Antibody recognition of the DNA polymerase V autoproteolytic subunit

The target, the autoproteolytic subunit of translesion DNA polymerase V from Xanthomonadaceae: MNMRVACGFPSPAEDFQSGPMSLTDLVVRNPTATFYATAEGESMEGFDIHDGDTLVLDRSIDAQDGDICLVVWDGGLLVKQLYARQGTVRLLSGHPDHPPIELGDGEELHVWGVVTWSFRKHFKRKA

The starting antibody Fv: VH: EVQLVESGGGLVQPGGSLRLSCAASGFTFSHPDDHWVRQAPGKGLEWVGWIDPKKGDTNYADSVKGRFTISADTSKNTAYLQMNSLRAEDTAVYYCARYEFEIINNIIRLHKRNYWGQGTLVTVSS VL: DIQMTQSPSSLSASVGDRVTITCRASQDIYGMLAWYQQKPGKAPKLLIYSADRLQSGVPSRFSGSGSGTDFTLTISSLQPEDFATYYCQQRYDEPWTFGQGTKVEIK

In silico complex, binder last:
């Protein structure tokens, strides 16, 4: 069910009703290239990605400037926004405690996958 | 070897138009970004704008926004600066500069060189 | 726009002297600063990028340092060919603004 709900003031249900939807149909563009990861830490809160969020990754997407990506950098995996323009390459977090990382001449960056969606679970008591 | 050659400079009256070209020769990479920088006589450097030829993204300094347009023809390996509504303060040597990086299979590589042309003089006077 | 303020605007020095040029940004630029050398009638030449990284082919007497808003270009032993005007440029946010330039004259 795909509904639009205004925070703070309820609207009549018919304004928000839509047909049934599969989560797979919504988020999976290329099944063989789709992967999931759990976000850890606070560095991407500037992009509304929080600790414990589920990320949907698509390895078939060619990364472009502005994409949120899972990258291989300095022996580790990071979730960052790619800045790739004007002949410079940077990894941005949007968080003041995590300054931009800039690639130097001759360095390589491997974009493992592009983040297309994030999901946050709010219901935590036993089901 | 990679070389950048600007052309199209000259004398033009205020309110006139002029198109500069920046032709690259030699080996090129998949993501060349072209920048324009100008220098008024006896003055410092001023960034004018840039283009990403593949995406068509551009941006301009406030001093030229709305009057100048940067474009590119990747098949000719050439960038253009269209200058309209020219003013006396647009008188300058105009340089093109190219910065390149490479994306292949989501591996991004910076190249060790940036390139500048020799500059072309634009004089705006009545 | 991020303003870049260089000092001094000019200086005179002898061959072999240590020369220091400073550049201050109006806000944090996270080390995304370049230094250029320009000789009369020539295009600018990149010396330093990312505040302290030496461009390939640039002599090791040139070095850069600094962080936050304050940056320095140092020439450890000035040579006759170093007569030029030097510019800093921030590459953090568009427009990529330049400092006003520093003219180095050799006596």
């Amino acid at each position: 069910m795909n509904m639009r709900v205004a925070c703070g003031f309820p609207s009549p249900a018919e304004d928000f009703q839509s047909g049934p939807m599969s989560l797979t149909d919504l988020v999976v563009r290329n099944p063989t290239a789709t992967f999931y990861a759990t976000a850890e830490g606070e560095s991407m809160e500037g992009f509304d990605i929080h600790d414990g969020d589920t990320l949907v990754l698509d390895r078939s997407i060619d990364a472009q400037d502005g994409d949120i990506c899972l990258v291989v950098w300095d022996g580790g995996l990071l979730v960052k926004q790619l800045y790739a323009r004007q002949g410079t390459v940077r990894l941005l977090s949007g968080h003041p405690d995590h300054p931009p990382i800039e690639l130097g001449d001759g360095e390589e960056l491997h974009v493992w996958g592009v983040v297309t969606w994030s999901f946050r679970k709010h219901f935590k008591r036993k089901a | 070897e990679v070389q950048l050659v600007e052309s199209g400079g000259g004398l033009v009256q205020p309110g006139g138009s002029l198109r500069l070209s920046c032709a690259a020769s030699g080996f090129t990479f998949s993501h060349p970004d072209d920048h324009w920088v100008r220098q008024a006589p006896g003055k410092g450097l001023e960034w004018v704008g840039w283009i990403d030829p593949k995406k068509g993204d551009t941006n301009y300094a406030d001093s030229v926004k709305g009057r100048f347009t940067i474009s590119a023809d990747t098949s000719k390996n050439t960038a253009y600066l269209q200058m309209n509504s020219l003013r006396a303060e647009d008188t300058a040597v105009y340089y093109c500069a190219r910065y390149e990086f490479e994306i292949i299979n989501n591996i991004i590589r910076l190249h060790k060189r940036n390139y500048w042309g020799q500059g072309t003089l634009v004089t705006v006077s009545s | 726009d991020i303003q870049m303020t260089q000092s001094p605007s000019s200086l005179s020095a002898s061959v072999g002297d240590r020369v220091t040029i400073t550049c201050r940004a109006s806000q944090d630029i996270y080390g995304m600063l370049a230094w250029y050398q320009q000789k009369p009638g020539k295009a600018p030449k990149l010396l330093i990028y990312s505040a302290d990284r030496l461009q390939s082919g640039v002599p090791s007497r040139f070095s850069g340092s600094g962080s936050g808003t304050d940056f320095t270009l140092t020439i450890s032993s000035l040579q006759p060919e170093d007569f030029a005007t030097y510019y800093c440029q921030q590459r953090y946010d568009e427009p990529w603004t330049f400092g006003q330039g520093t003219k180095v004259e050799i006596k």

The site comprises the target's L82–R90 hairpin, its P100–D105 loop, the G106–V111 strand and the nearby I61–D65 loop. Numbering is sequential along each chain; antibody residues carry VH or VL, and all others belong to the target. Every structure and effect described here is computed, not measured. Each round changes the parent sequence, meaning the best design so far.

Round 1. Here's the takeaway for VH Y99→W with VH F101→S: predicted binding deteriorates sharply. These CDR-H3 rings originally pack against the hairpin, around A84, Q86 and G87. The variant cannot be placed with confidence; tryptophan may crowd the turn, or serine may leave it uncovered.

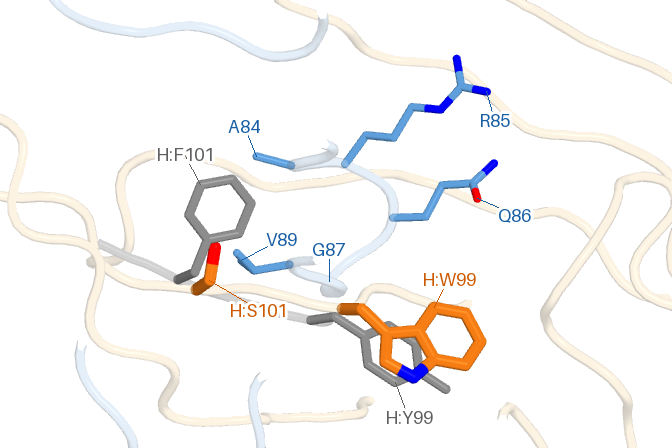
VH Y99→W and F101→S beside A84, Q86 and G87, with old side chains gray, new ones orange and target residues blue. Here and below, any dashes link polar atoms that lie close in one sampled model; the discussion ignores those that don't recur across predictions.

Round 2. In the VL S50→R, VL E94→F variant, the modelled bond with the target is far weaker than the parent's. The serine hydrogen-bonds to E102, while the glutamate pairs with R85 and hydrogen-bonds to Q86. No reliable pose emerges, plausibly because phenylalanine cannot replace those polar links.

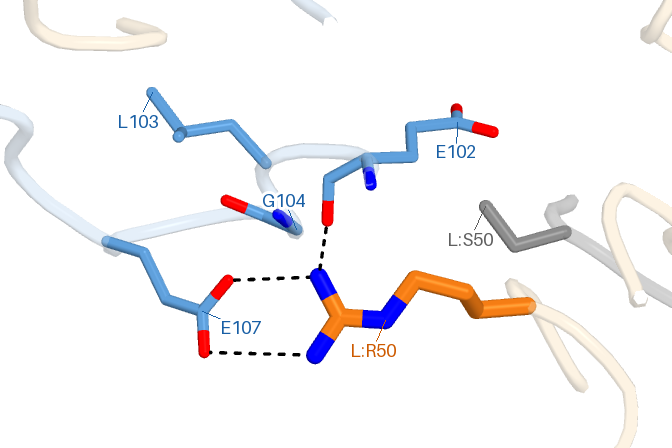
VL S50→R near E102 and E107.

Round 3. With VH N106→Q, VH H111→K and VL Q55→K, binding drops steeply, per model. The asparagine hydrogen-bonds to the backbone of I61 and A63, whereas the other two residues contribute little contact. The variant's placement is uncertain, and disturbing the asparagine's geometry is one possible cause.

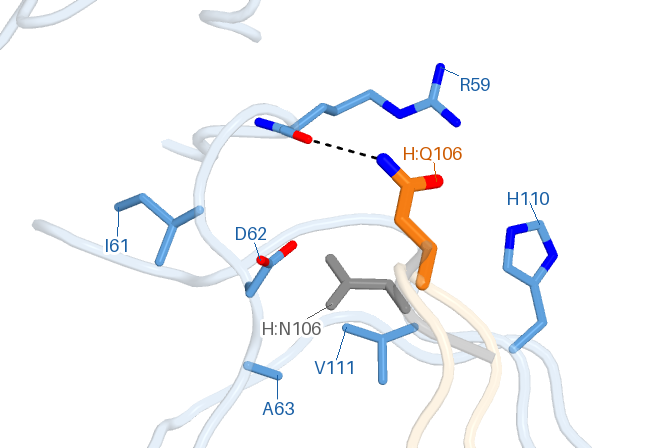
VH N106→Q near I61, A63 and V111.

Round 4. Binding is examined for VH Y99→L with VL Y30→T, and the predicted result is a large gain. Leucine keeps G87 but releases Q86; threonine keeps P100 but releases P99. VH F101 now reaches V89, and the VH L110 backbone bonds to E107, suggesting that smaller side chains let CDR-H3 settle closer. Both swaps enter the parent sequence.

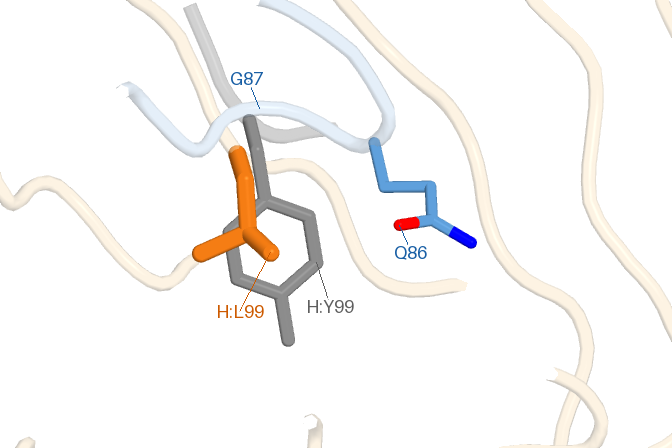
VH Y99→L beside Q86 and G87.

Round 5. For VH N106→R, VL T30→Y and VL M32→I, the takeaway is that predicted binding deteriorates badly. The swaps alter the link to I61 and A63 and the packing on P100, R90 and E102. Without a dependable pose, the contacts cannot identify a cause.

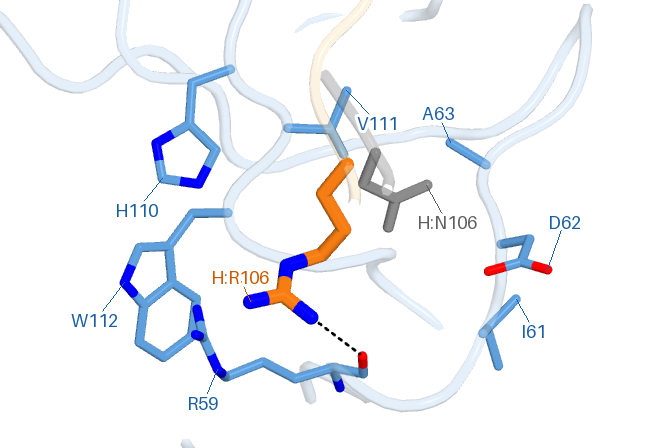
VH N106→R near R59, I61 and A63.

Round 6. In the VH N106→R, VH I107→T variant, the predicted bond is much weaker than the parent's. The isoleucine adjoins the asparagine at the target's strand edge, and again no convincing complex forms. The recurring arginine is a suspect, though never tested alone.

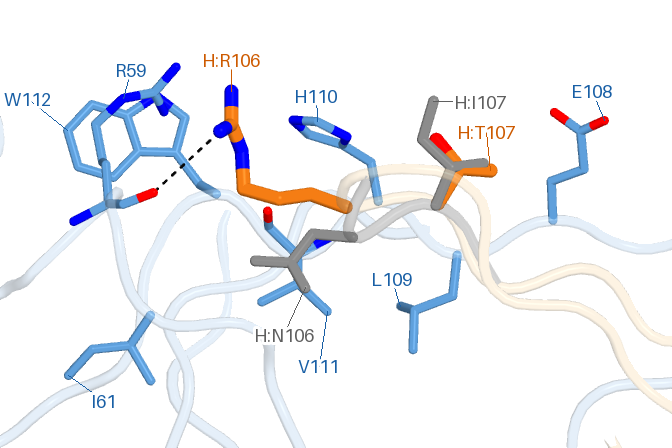
VH N106→R and I107→T along E108–V111.

Round 7. With VH K55→N and VH K112→R, binding falls substantially, per model. The lysines only graze D65 and D105, respectively. Asparagine makes no lasting contact, while arginine packs on D105 and forms a salt bridge with E102. These apparently favorable additions leave the loss unexplained.

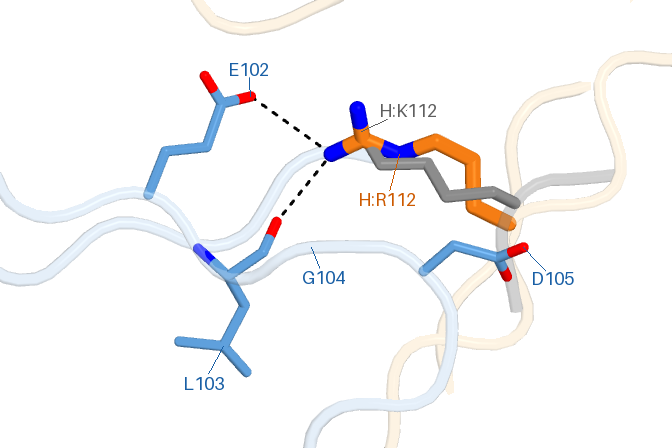
VH K112→R near E102 and D105.

Round 8. Examining VH F101→Y, VH L110→Q and VL R91→K gives a predicted gain over the parent. Tyrosine retains the ring's packing and adds a hydrogen bond to the A84 backbone. Glutamine still rests on L103 and G104 but also bonds to the backbone of G87 and V89, probably tying hairpin and loop together. Lysine preserves the backbone bond to R90. All three swaps carry forward.

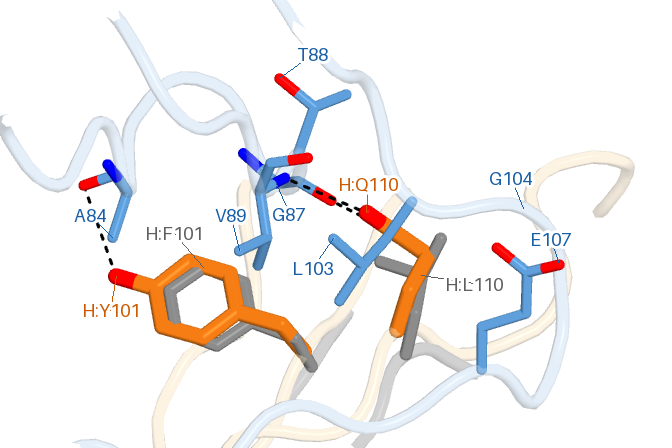
VH L110→Q and F101→Y among A84, G87, V89 and L103.

Round 9. Here's the takeaway for VH E100→T with VL M32→R: predicted binding deteriorates markedly. Threonine, like glutamate, merely brushes G87. The methionine packs on R90 and E102, but arginine brings positive charge close to R90, a likely source of repulsion. VH R113 also loses its links to E102 and L103.

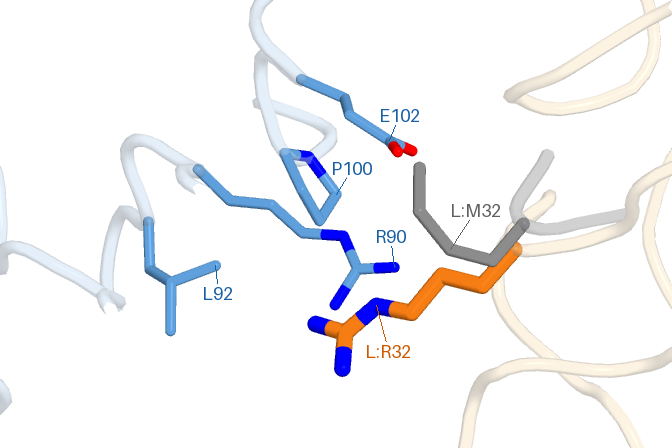
VL M32→R near R90 and E102.

Round 10. In the VH Y101→R, VH I107→G, VL Y49→W variant, the modelled bond is far weaker. Arginine keeps the A84 hydrogen bond but leaves G87, glycine gives up packing on H110, and tryptophan extends from G104 onto E102 and L103. VH N106 loses its bonds to I61 and A63, perhaps because the neighboring glycine loosens the loop.

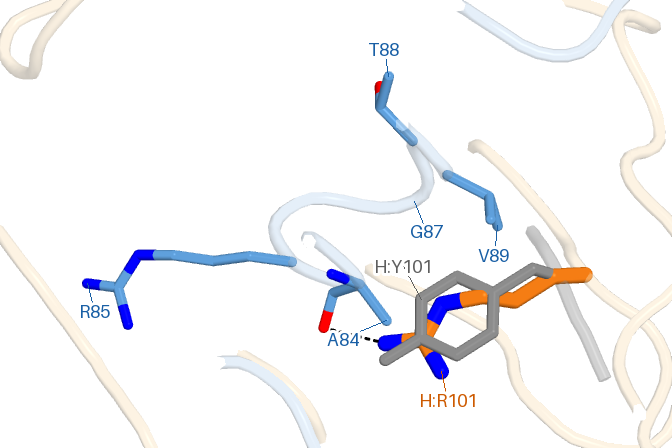
VH Y101→R beside A84, G87 and V89.

Round 11. With VH N106→Y and VL Y92→R, binding holds steady, per model, and the parent sequence stays. Tyrosine forfeits the I61 and A63 bonds but maintains backbone pairing with V111; arginine only skims R90, at a position previously without steady contact. New packing of VH I108 on V111 may compensate. Asparagine thus appears replaceable, and bulk alone cannot explain the earlier losses there.

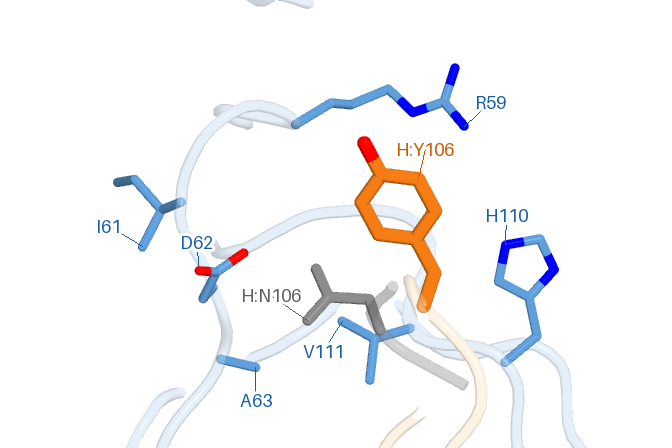
VH N106→Y near I61, A63 and V111.

Round 12. Binding is examined for VH K112→L with VL T30→Y, and the predicted result is parity, so neither swap is kept. Leucine extends the lysine's D105 contact to G104 and adds a backbone bond to D105, while tyrosine regains P99. Lost links from VH R113 and VL Q55 may offset these additions.

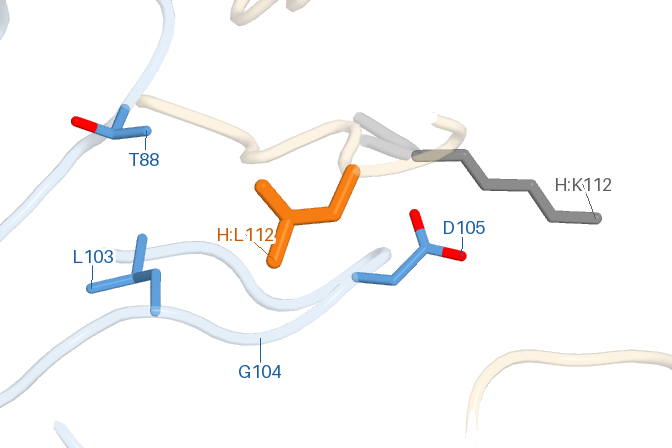
VH K112→L beside G104 and D105.

Round 13. The takeaway for VH E100→Q, VH I108→F and VL M32→I is that predicted binding improves. The glutamine's backbone now bonds to G87. Phenylalanine keeps the packing on L82 and V89 and the backbone bond to L109, and spreads to A63, A84 and V111, apparently filling a hydrophobic pocket more fully. The VL isoleucine retains E102 but leaves R90. All three join the parent sequence, their separate contributions unknown.

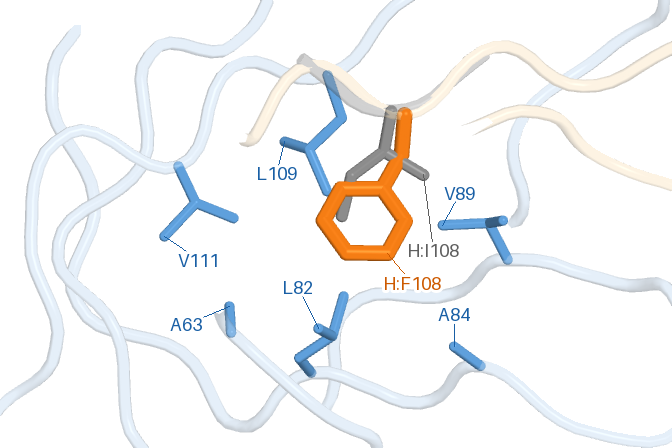
VH I108→F among A63, L82, A84, V89 and V111.

Round 14. In the VH D33→Q, VH L99→T, VH Q110→R variant, the predicted bond is considerably weaker. Glutamine loses the aspartate's backbone bonds to Q86 and G87, and arginine trades those to G87 and V89 for one to L103. Threonine stays on G87 and bonds to the Q86 backbone, but VH H35 detaches from Q86. A frayed network around the hairpin is the likely cost.

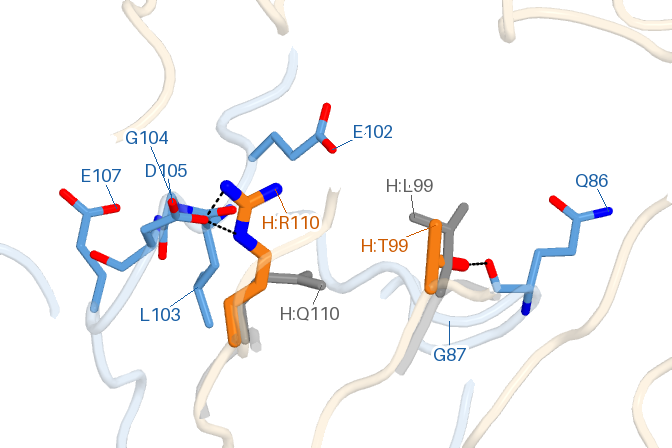
VH Q110→R and L99→T near Q86, G87 and L103.

Round 15. With VH W50→L and VH R113→L, binding is essentially unchanged, per model, and the parent sequence stands. The first leucine loses the tryptophan's packing on R85 and scarcely meets Q86. The second exchanges the L103 bond and D105 salt bridge for a backbone bond to D105. Both original side chains seem dispensable in this setting.

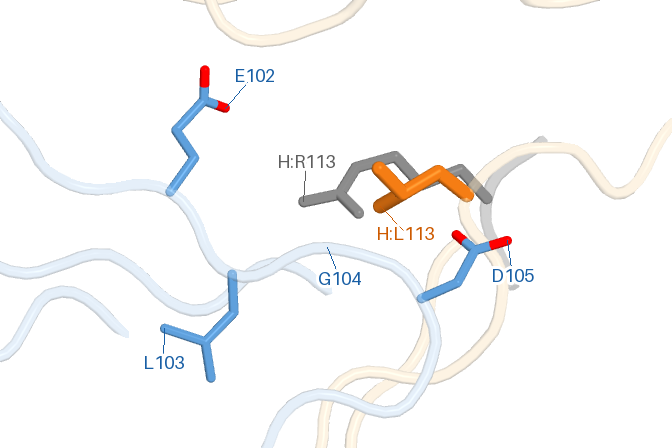
VH R113→L near L103 and D105.

Round 16. Examining VL S50→N with VL R53→F gives a predicted loss relative to the parent. Asparagine still engages E102, now through the target's backbone and by packing. Phenylalanine makes no steady contact, surrendering the arginine's E107 salt bridge and E102 backbone bond. This acidic patch probably prefers a positive partner.

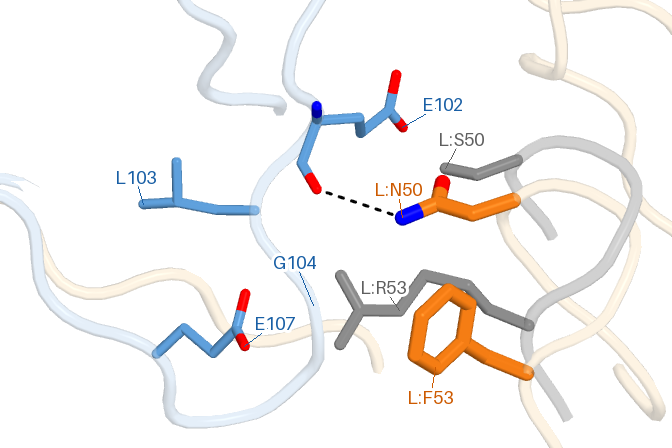
VL S50→N and R53→F near E102 and E107.

Round 17. Here's the takeaway for VH Y101→F, VL T30→Y and VL K91→R: predicted binding holds steady, leaving the parent sequence in place. Phenylalanine keeps the hairpin packing without the A84 hydrogen bond, tyrosine regains P99, and arginine preserves the R90 backbone bond. These reversions hint that the VH 99 and VH 110 swaps matter more than their companions in rounds 4 and 8, though neither is isolated.

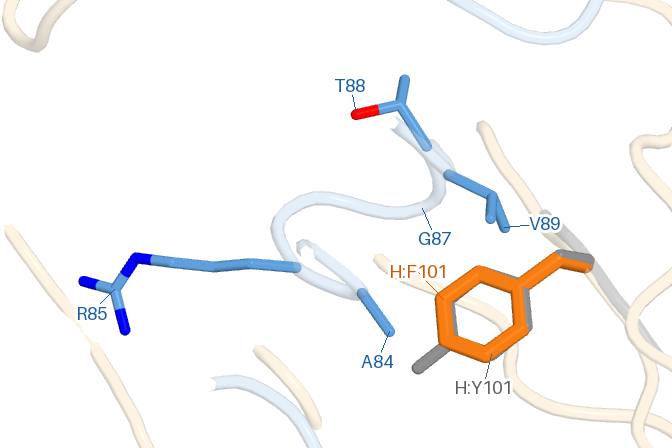
VH Y101→F beside A84, G87 and V89.

The best design comes from round 13 and is predicted to bind far better than the start, with a confidently modelled interface: VH: EVQLVESGGGLVQPGGSLRLSCAASGFTFSHPDDHWVRQAPGKGLEWVGWIDPKKGDTNYADSVKGRFTISADTSKNTAYLQMNSLRAEDTAVYYCARLQYEIINNIFRQHKRNYWGQGTLVTVSS VL: DIQMTQSPSSLSASVGDRVTITCRASQDITGILAWYQQKPGKAPKLLIYSADRLQSGVPSRFSGSGSGTDFTLTISSLQPEDFATYYCQQKYDEPWTFGQGTKVEIK

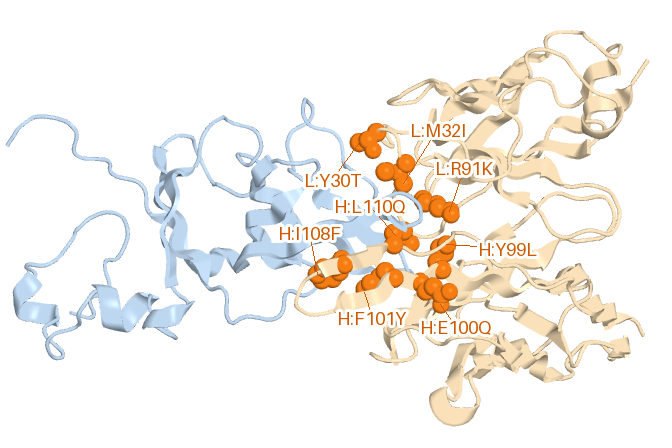
The final complex, target pale blue and antibody pale orange, with changed side chains as orange spheres.

The predictions favor a CDR-H3 that pairs its backbone with the target's G106–V111 strand while gripping the hairpin. They favor a large hydrophobic side chain at VH 108 for the L82–V89–V111 pocket, an aromatic ring at VH 101, leucine at VH 99, and glutamine at VH 110 to bond with exposed hairpin backbone. VH Q100 and D33 complete that network. Around it, the preferred designs keep VH N106 and I107 at the strand edge, VL R53 opposite E107, VL E94 opposite R85, and a nonpolar residue at VL 32.

Since every swap comes in company, the cautions are inferences: avoid positive charge beside R90 at VL 32, arginine or glutamine at VH 106, glycine at VH 107, and loss of the VH 101 ring or the hairpin's backbone hydrogen bonds. VH 50, VH 113 and VL 30 appear more tolerant, and an added salt bridge does not by itself ensure better predicted binding.